Q: The target is a DUF1797 family protein from the Terrabacteria group: MDKSELSAILKRLEAMRTTEATEVQSRRFEKEGVQRGQVAYDPATSTYTLQEFNPDQTFEFDNIDLVAIELYDLLTDN

The starting nanobody, numbered sequentially like the target, is: AVQLQASGGGFVQPGGSLRLSCAASGFTVIDYMMGWFRQAPGKEREFVSAITAGNGNTYYADSVKGRFTISRDNSKNTVYLQMNSLRAEDTATYYCAAGDRARGFRREDFYWGQGTQVTVSS

The two are predicted to dock like this:
Amino acid sequence: MDKSELSAILKRLEAMRTTEATEVQSRRFEKEGVQRGQVAYDPATSTYTLQEFNPDQTFEFDNIDLVAIELYDLLTDN
Amino acid sequence: AVQLQASGGGFVQPGGSLRLSCAASGFTVIDYMMGWFRQAPGKEREFVSAITAGNGNTYYADSVKGRFTISRDNSKNTVYLQMNSLRAEDTATYYCAAGDRARGFRREDFYWGQGTQVTVSS
């Protein structure tokens, strides 16, 4: 069951929205000590940006649930 | 061409159940993130549920968790949404969508089906 891991990811993403800062917030996500991605949240545009590594790709999201599921897939995929 | 055909909507009393179907052509549903969204009049289209490509991990919006179940049948290239314990606030047009990593994950990047109407009323 991977339900608790997805909930943990969503909780971390929600925390990025609840800061009082007006600047872009960023969080790094790792699997087994290797950074697999980084998520930035821009409160001015309410946009999440997921940067994936190896290969390097960047995607924009306008929905937190979709960021969470794609990030979860990234962290559980080999 | 990629096509998504949603069906199975209708009128149902509160507490009732419906099963929506999303038949896909032009791609294989196991290879895409498949999702359901809904839109009530005067509101933005909101996320309901998704199932990931390959592994088939499922995710649900808090408002439907425990009541709705997303699934897929690869032999029919179809995704389903089983909706139980329906409430008036579930009334909306329901859309299925397919997300391809090559296109991106903003709403305009998804392939969208035609909607199917779900109405929950006494």
């Amino acid at each position: 069951m991977d339900k608790s891991e997805l909930s943990a990811i969503l909780k971390r993403l929600e925390a990025m929205r609840t800061t009082e800062a007006t600047e872009v917030q960023s969080r790094r996500f790792e699997k087994e000590g290797v950074q697999r991605g980084q998520v930035a949240y821009d409160p001015a545009t309410s946009t999440y940006t997921l940067q994936e590594f190896n290969p390097d790709q960047t995607f924009e999201f306008d929905n937190i649930d979709l960021v969470a599921i794609e990030l979860y897939d990234l962290l559980t995929d080999n | 061409a990629v096509q998504l055909q949603a069906s199975g909507g209708g009128f149902v009393q509160p507490g009732g159940s419906l099963r929506l179907s999303c038949a896909a052509s032009g791609f294989t549903v196991i290879d895409y993130m498949m999702g359901w969204f809904r839109q009530a009049p005067g509101k933005e289209r909101e996320f309901v549920s998704a199932i990931t490509a390959g592994n088939g991990n499922t995710y649900y919006a808090d408002s439907v968790k425990g009541r709705f179940t997303i699934s897929r049948d690869n032999s029919k290239n179809t995704v389903y949404l089983q909706m139980n314990s329906l409430r008036a606030e579930d009334t909306a047009t329901y859309y299925c969508a397919a997300g391809d990593r090559a296109r991106g994950f903003r709403r305009e990047d998804f392939y969208w089906g035609q909607g199917t109407q779900v109405t929950v009323s006494s």

A: All structures and outcomes here are computational predictions, and none is an assay measurement.

Q: The first step is R101N, in the binder's CDR3. What does the arginine touch, and how does the swap fare?

A: R101 forms salt bridges with target E52 and E70. The variant ranks worse, so the starting design remains the reference, the best design so far. No reliable pose emerges, but a short, neutral asparagine presumably cannot replace those charge pairs.

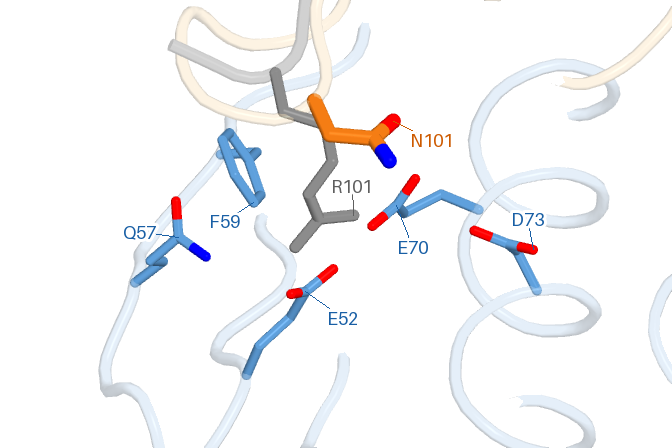
R101N near target E52, Q57, F59, E70 and D73, with the old side chain gray, the new one orange and target residues blue. These views use one predicted model apiece and draw its polar contacts as dashes; the text goes by what most predictions agree on, which may be fewer bonds.

Q: What about R101S together with F110I?

A: Besides the arginine, this replaces a CDR3 ring resting on target L66. The pair is predicted to weaken binding and is dropped. Its placement is uncertain, and the effects of the two swaps cannot be separated.

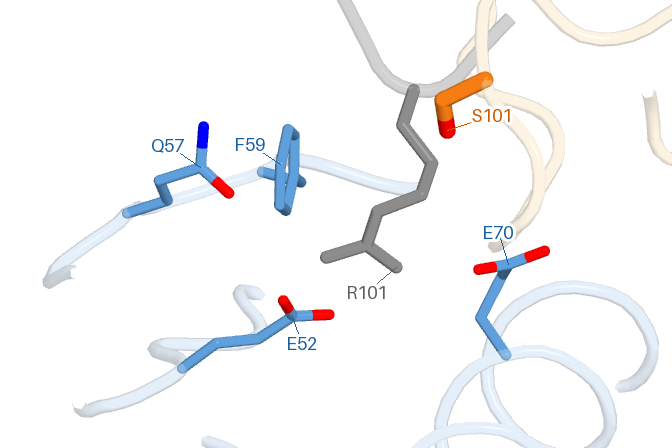
R101S laid onto the earlier design's pose, beside target E52, Q57, F59 and E70.

Q: How do Y59Q and R107Y do?

A: In CDR2, Y59 lies against target L6, L10, D65 and I69, hydrogen bonding to D65. In CDR3, R107 only grazes target D62. This variant ranks far better and becomes the reference.

Q59 keeps the tyrosine's contacts except L10. Y107 settles against target D62 and N63, with a backbone hydrogen bond to D62 and a hydrogen bond to N63. Binder F47, N57 and R106 also gain contact with target N63, I69 and T47, respectively. A closer fit along the D62 loop may explain the gain, though neither swap is tested alone.

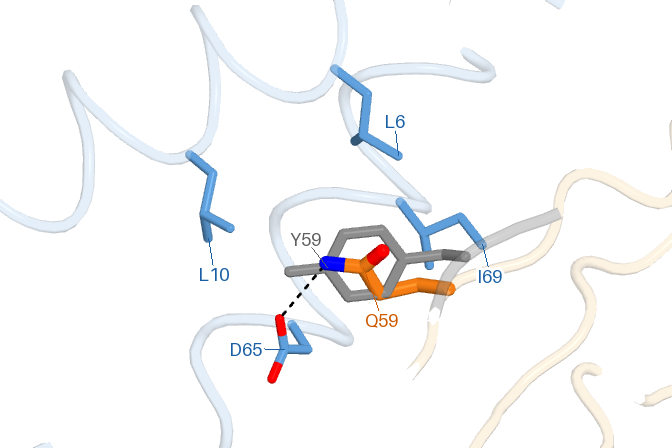
Y59Q beside target L6, L10, D65 and I69.

Q: With those carried forward, what happens with T52K and F105K?

A: T52, in CDR2, touches target I69 and hydrogen bonds to D73. F105, in CDR3, sits against target F59, F61 and E70 and pairs its backbone with E60. The double swap ranks far worse, with no dependable pose. Although the surface is acidic, long charged chains may fit poorly where a small hydroxyl and an aromatic ring sit.

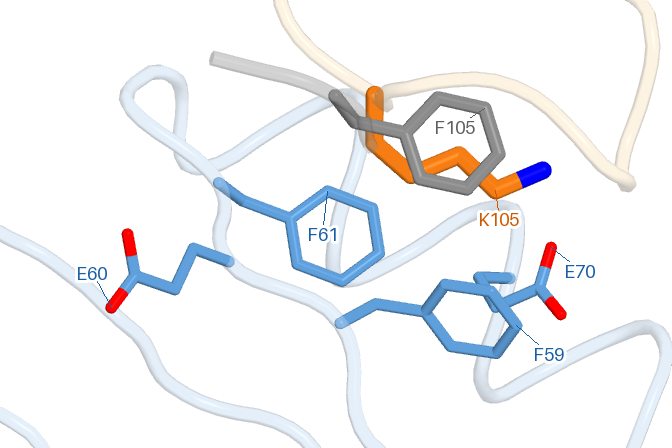
F105K beside target F59, E60, F61 and E70.

Q: And R101S on its own?

A: In the reference, R101 bridges to target E52 and E70, hydrogen bonds to Q57 and leans on F59. Serine ranks worse. Only the F59 contact survives, suggesting that arginine's reach and charge matter here.

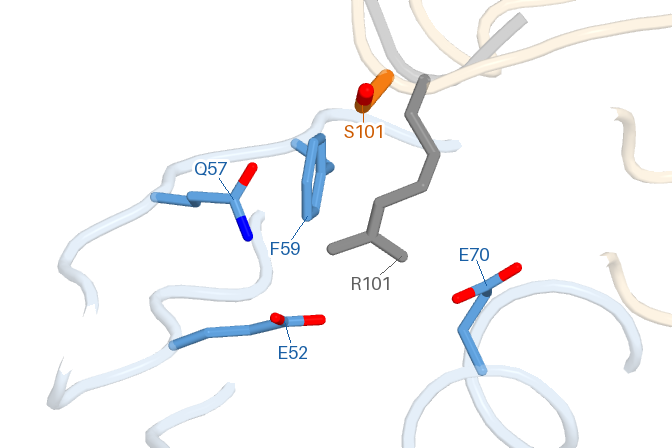
R101S beside target E52, Q57, F59 and E70.

Q: What comes of M33I with Y107E?

A: M33, in CDR1, contacts target L66 and E70, while Y107 covers target D62 and N63. Together the swaps are predicted to weaken binding. I33 loses L66, and E107 loses N63 while bringing negative charge close to D62. Binder R106 also gives up target T47 and its D62 salt bridge. Both lost packing and repulsion could contribute.

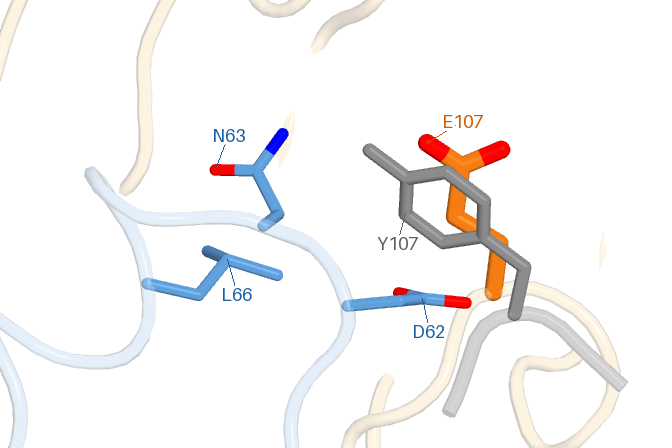
Y107E beside target D62, N63 and L66.

Q: How about Q59K and R106V?

A: Q59 touches target L6, D65 and I69. R106, in CDR3, stretches across target T47, E60, F61 and D62, forming salt bridges with the acids. The result ranks far worse. K59 gains a D65 salt bridge and touches target A68, but leaves L6. V106 retains a backbone bond to E60 but loses T47 and the bridges, and binder F47 parts from target N63. The new charge pair apparently cannot offset these losses.

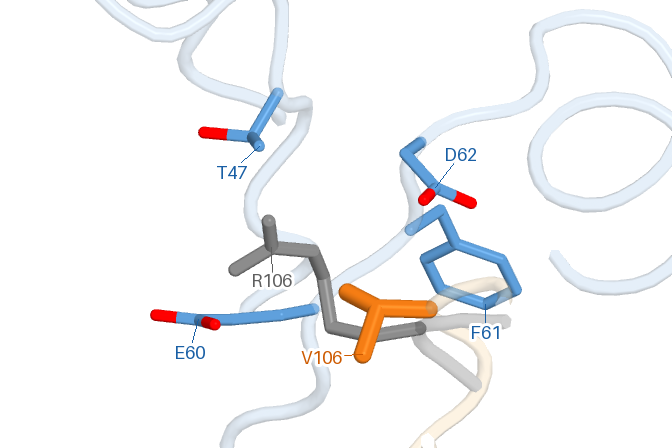
R106V beside target T47, E60, F61 and D62.

Q: What does N57R do alongside R101M?

A: N57, in CDR2, meets target I69 and Y72 and hydrogen bonds to D73, while R101 pairs with target E52 and E70. This step is predicted to weaken binding greatly. R57 forms a salt bridge with D73 and a hydrogen bond to target T76, but binder T52 loses its packing against D73. M101 keeps only target F59. Losing the charge at 101 probably hurts, and R57 may add crowding.

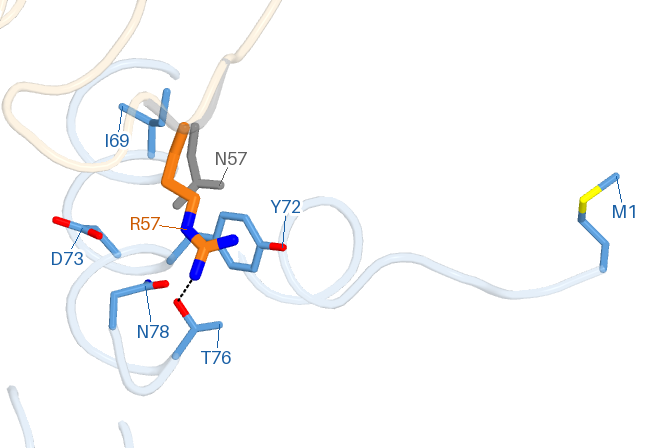
N57R among target M1, I69, Y72, D73 and T76.

Q: Does T58R change anything?

A: T58, in CDR2, only brushes target M1, L6 and I69. The ranking is about the same, so the reference stands. R58 merely skims L6 and I69 and finds no charged partner. Binder Y107 loses its hydrogen bond to target N63, seemingly at little cost.

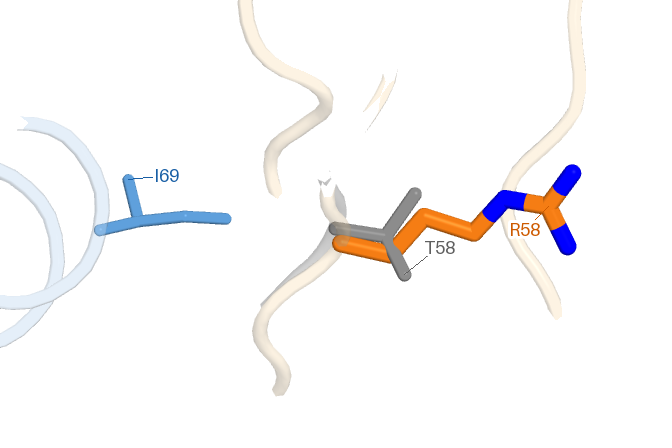
T58R beside target I69.

Q: What about M33H?

A: The methionine rests on target L66 and E70. Histidine ranks far worse. It hydrogen bonds to E70 but leaves L66, and binder T52 no longer nestles against target D73. A flexible, nonpolar chain seems to suit this helix face better than a rigid, polar ring.

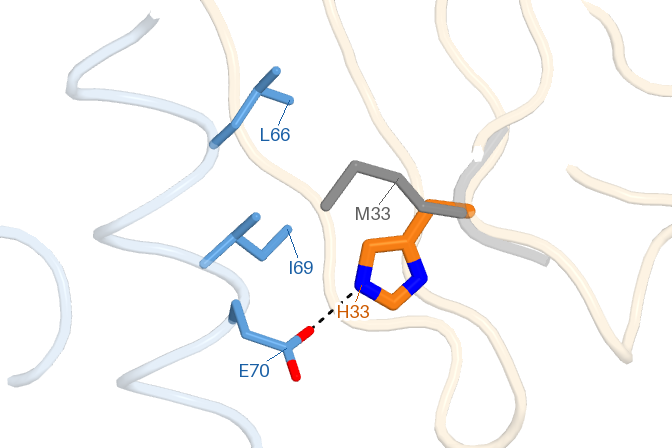
M33H beside target L66, I69 and E70.

Q: And M33Q combined with T52I?

A: M33 lies on target L66 and E70, and T52 on target I69 and D73. The combination ranks far worse and cannot be placed with confidence. Glutamine makes a greasy contact polar, and isoleucine removes the hydroxyl available to D73, so either could be responsible.

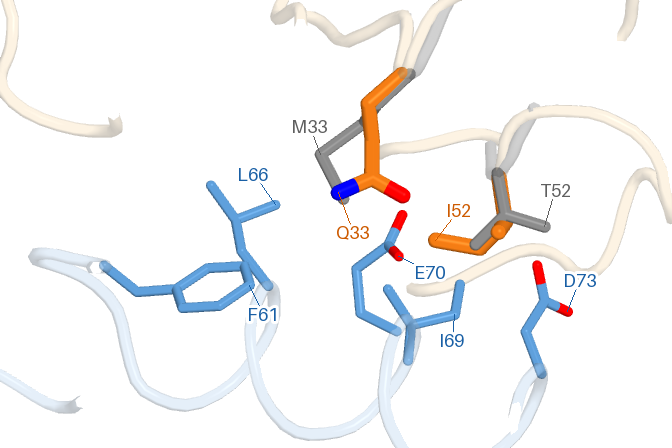
T52I and M33Q laid onto the earlier design's pose, near target F61, L66, I69, E70 and D73.

Q: How does T58V fare?

A: The threonine sits at the fringe of target M1, L6 and I69. Predicted binding is essentially unchanged, and the swap is not kept. Valine, similar in size, makes the same glancing contacts, so the hydroxyl appears unimportant.

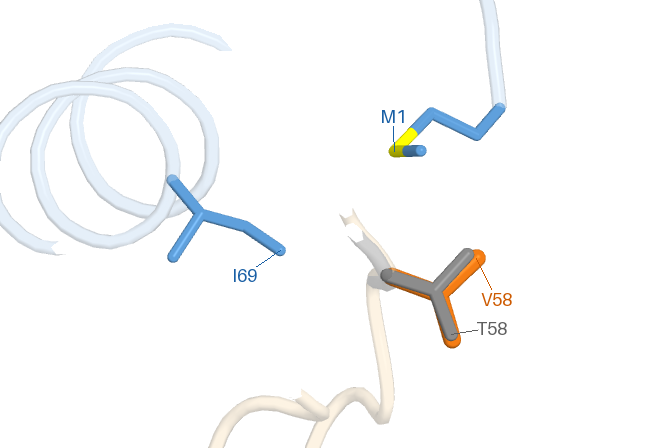
T58V beside target M1 and I69.

Q: And T58Y?

A: It replaces the same loosely engaged threonine, near target M1, L6 and I69. Tyrosine ranks better and joins the reference. Its ring packs against M1, plausibly reaching surface that the small side chains only skim. Contacts with target I69 also shift, as binder M33 gains it while N57 and Q59 lose it.

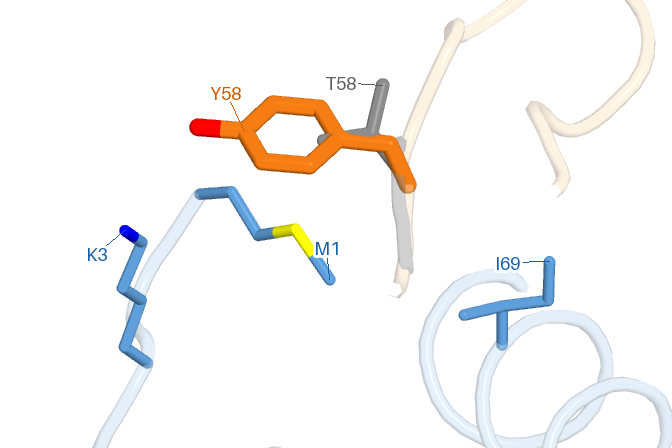
T58Y beside target M1, K3 and I69.

Q: What does F105H do to this reference?

A: F105 lies against target F59, F61 and E70. The swap is predicted to weaken binding sharply. H105 keeps the aromatic neighbors and the backbone bond to target E60, but loses E70. Binder R101 also loses its hydrogen bond to target Q57, and R106 its contact with target T47. The site probably needs a larger, more hydrophobic ring than histidine's.

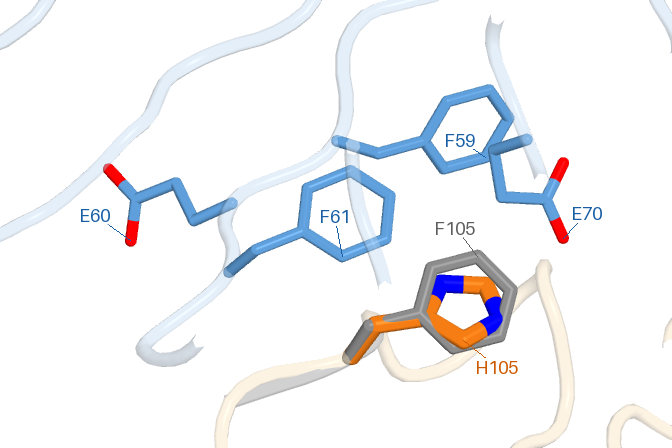
F105H beside target F59, E60, F61 and E70.

Q: What happens with N57T?

A: N57 now touches target M1 and Y72 and hydrogen bonds to D73. Threonine is predicted to strengthen binding, giving a new reference. It preserves those contacts and adds target I69, although binder Q59 loses its hydrogen bond to target D65. A hydroxyl beside a methyl group likely suits this partly polar, partly greasy patch.

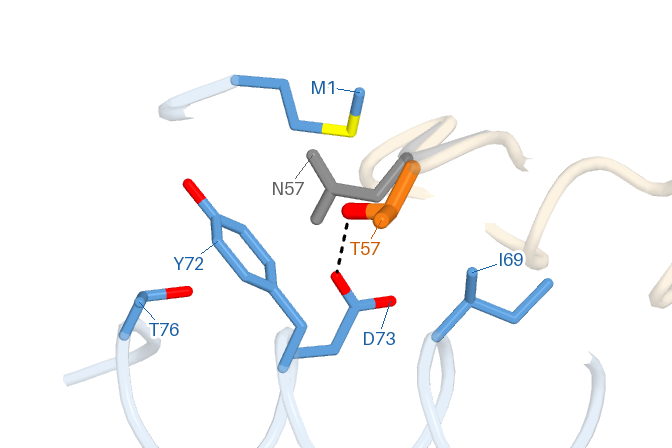
N57T among target M1, I69, Y72, D73 and T76.

Q: How do Q59Y and R101H compare with that?

A: Q59 contacts target L6 and D65, and R101 engages target E52, Q57, F59 and E70. The pair ranks far worse. Y59 adds target L10 and I69, while H101 keeps F59 but trades the salt bridges for a hydrogen bond to E70. Binder Y58 also loses a contact it now has with target K3. The missing bridges fit earlier steps, but restoring the tyrosine may cost something too.

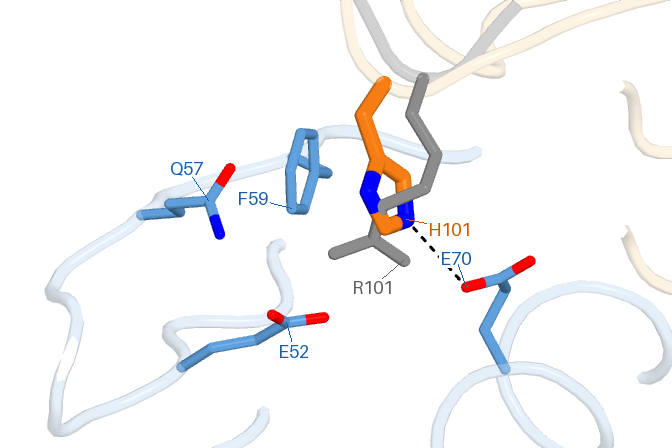
R101H beside target E52, Q57, F59 and E70.

Q: What about Q59L with Y107K?

A: Q59 sits on target L6 and D65, and Y107 on target D62 and N63. This variant ranks worse. L59 adds target L10 and I69. K107 leaves N63 and forms a salt bridge with D62, while binder R106 loses its own bridge there and Y58 loses target K3. Lysine may simply take over its neighbor's partner, though leucine's share is unknown.

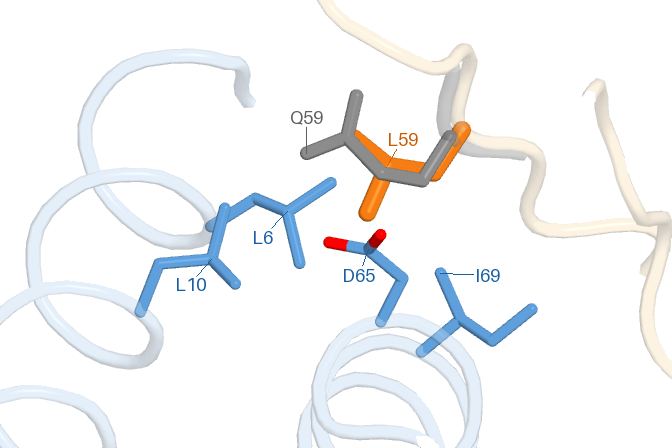
Q59L beside target L6, L10, D65 and I69.

Q: And Y107H?

A: The tyrosine covers target D62 and N63, with a backbone hydrogen bond to D62. Histidine ranks about level, so Y107 stays. H107 keeps the backbone bond and adds a hydrogen bond to D62. Binder R106 loses its salt bridges and trades packing for a hydrogen bond at target T47, while binder E108 nears the like-charged D62. These contacts do not readily explain the tie.

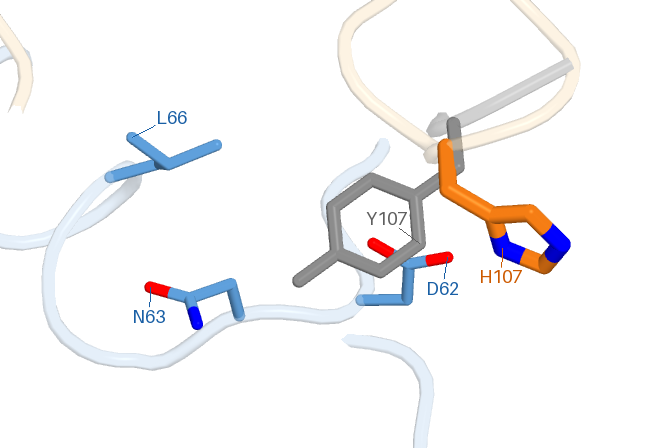
Y107H beside target D62, N63 and L66.

Q: Which design ranks best overall?

A: The one carrying N57T, T58Y, Y59Q and R107Y. It ranks far better than the start and has a confidently predicted interface: AVQLQASGGGFVQPGGSLRLSCAASGFTVIDYMMGWFRQAPGKEREFVSAITAGNGTYQYADSVKGRFTISRDNSKNTVYLQMNSLRAEDTATYYCAAGDRARGFRYEDFYWGQGTQVTVSS

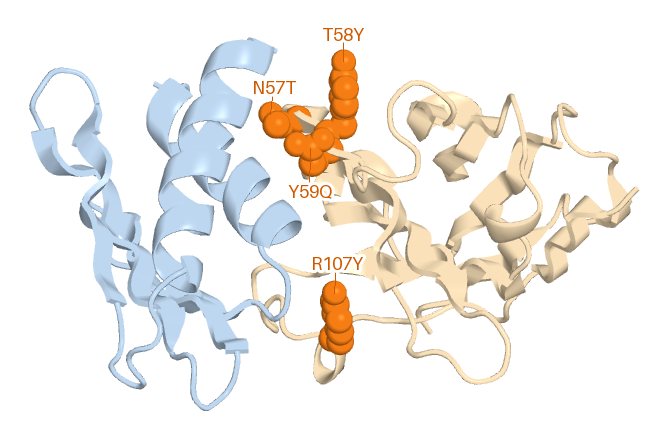
The final complex, with the target pale blue, the binder pale orange and side chains that differ from the start as orange spheres.

Q: What does this target want from a binder?

A: The predictions favor nonpolar packing surrounded by well-placed partners for the target's acids. In CDR3, that means arginine at 101 for target E52 and E70, and phenylalanine at 105 for target F59 and F61. Tyrosine or histidine suits 107, beside target D62. R106 makes broad contact, though its salt bridges may be dispensable.

Along the target helix from L66 to D73, they favor methionine at binder position 33 and threonine at 57, supported by binder F47, T52, N55 and F110. Tyrosine at 58 reaches the target's N-terminus. Glutamine is favored at 59, though only paired swaps support it.

They argue against removing the charge at 101, putting polar residues at 33 or 105 and, less certainly, placing an acid at 107. Adding positive charge is not enough on this acidic surface, since the variants with new salt bridges from 57, 59 or 107, each carrying a second swap, all rank worse.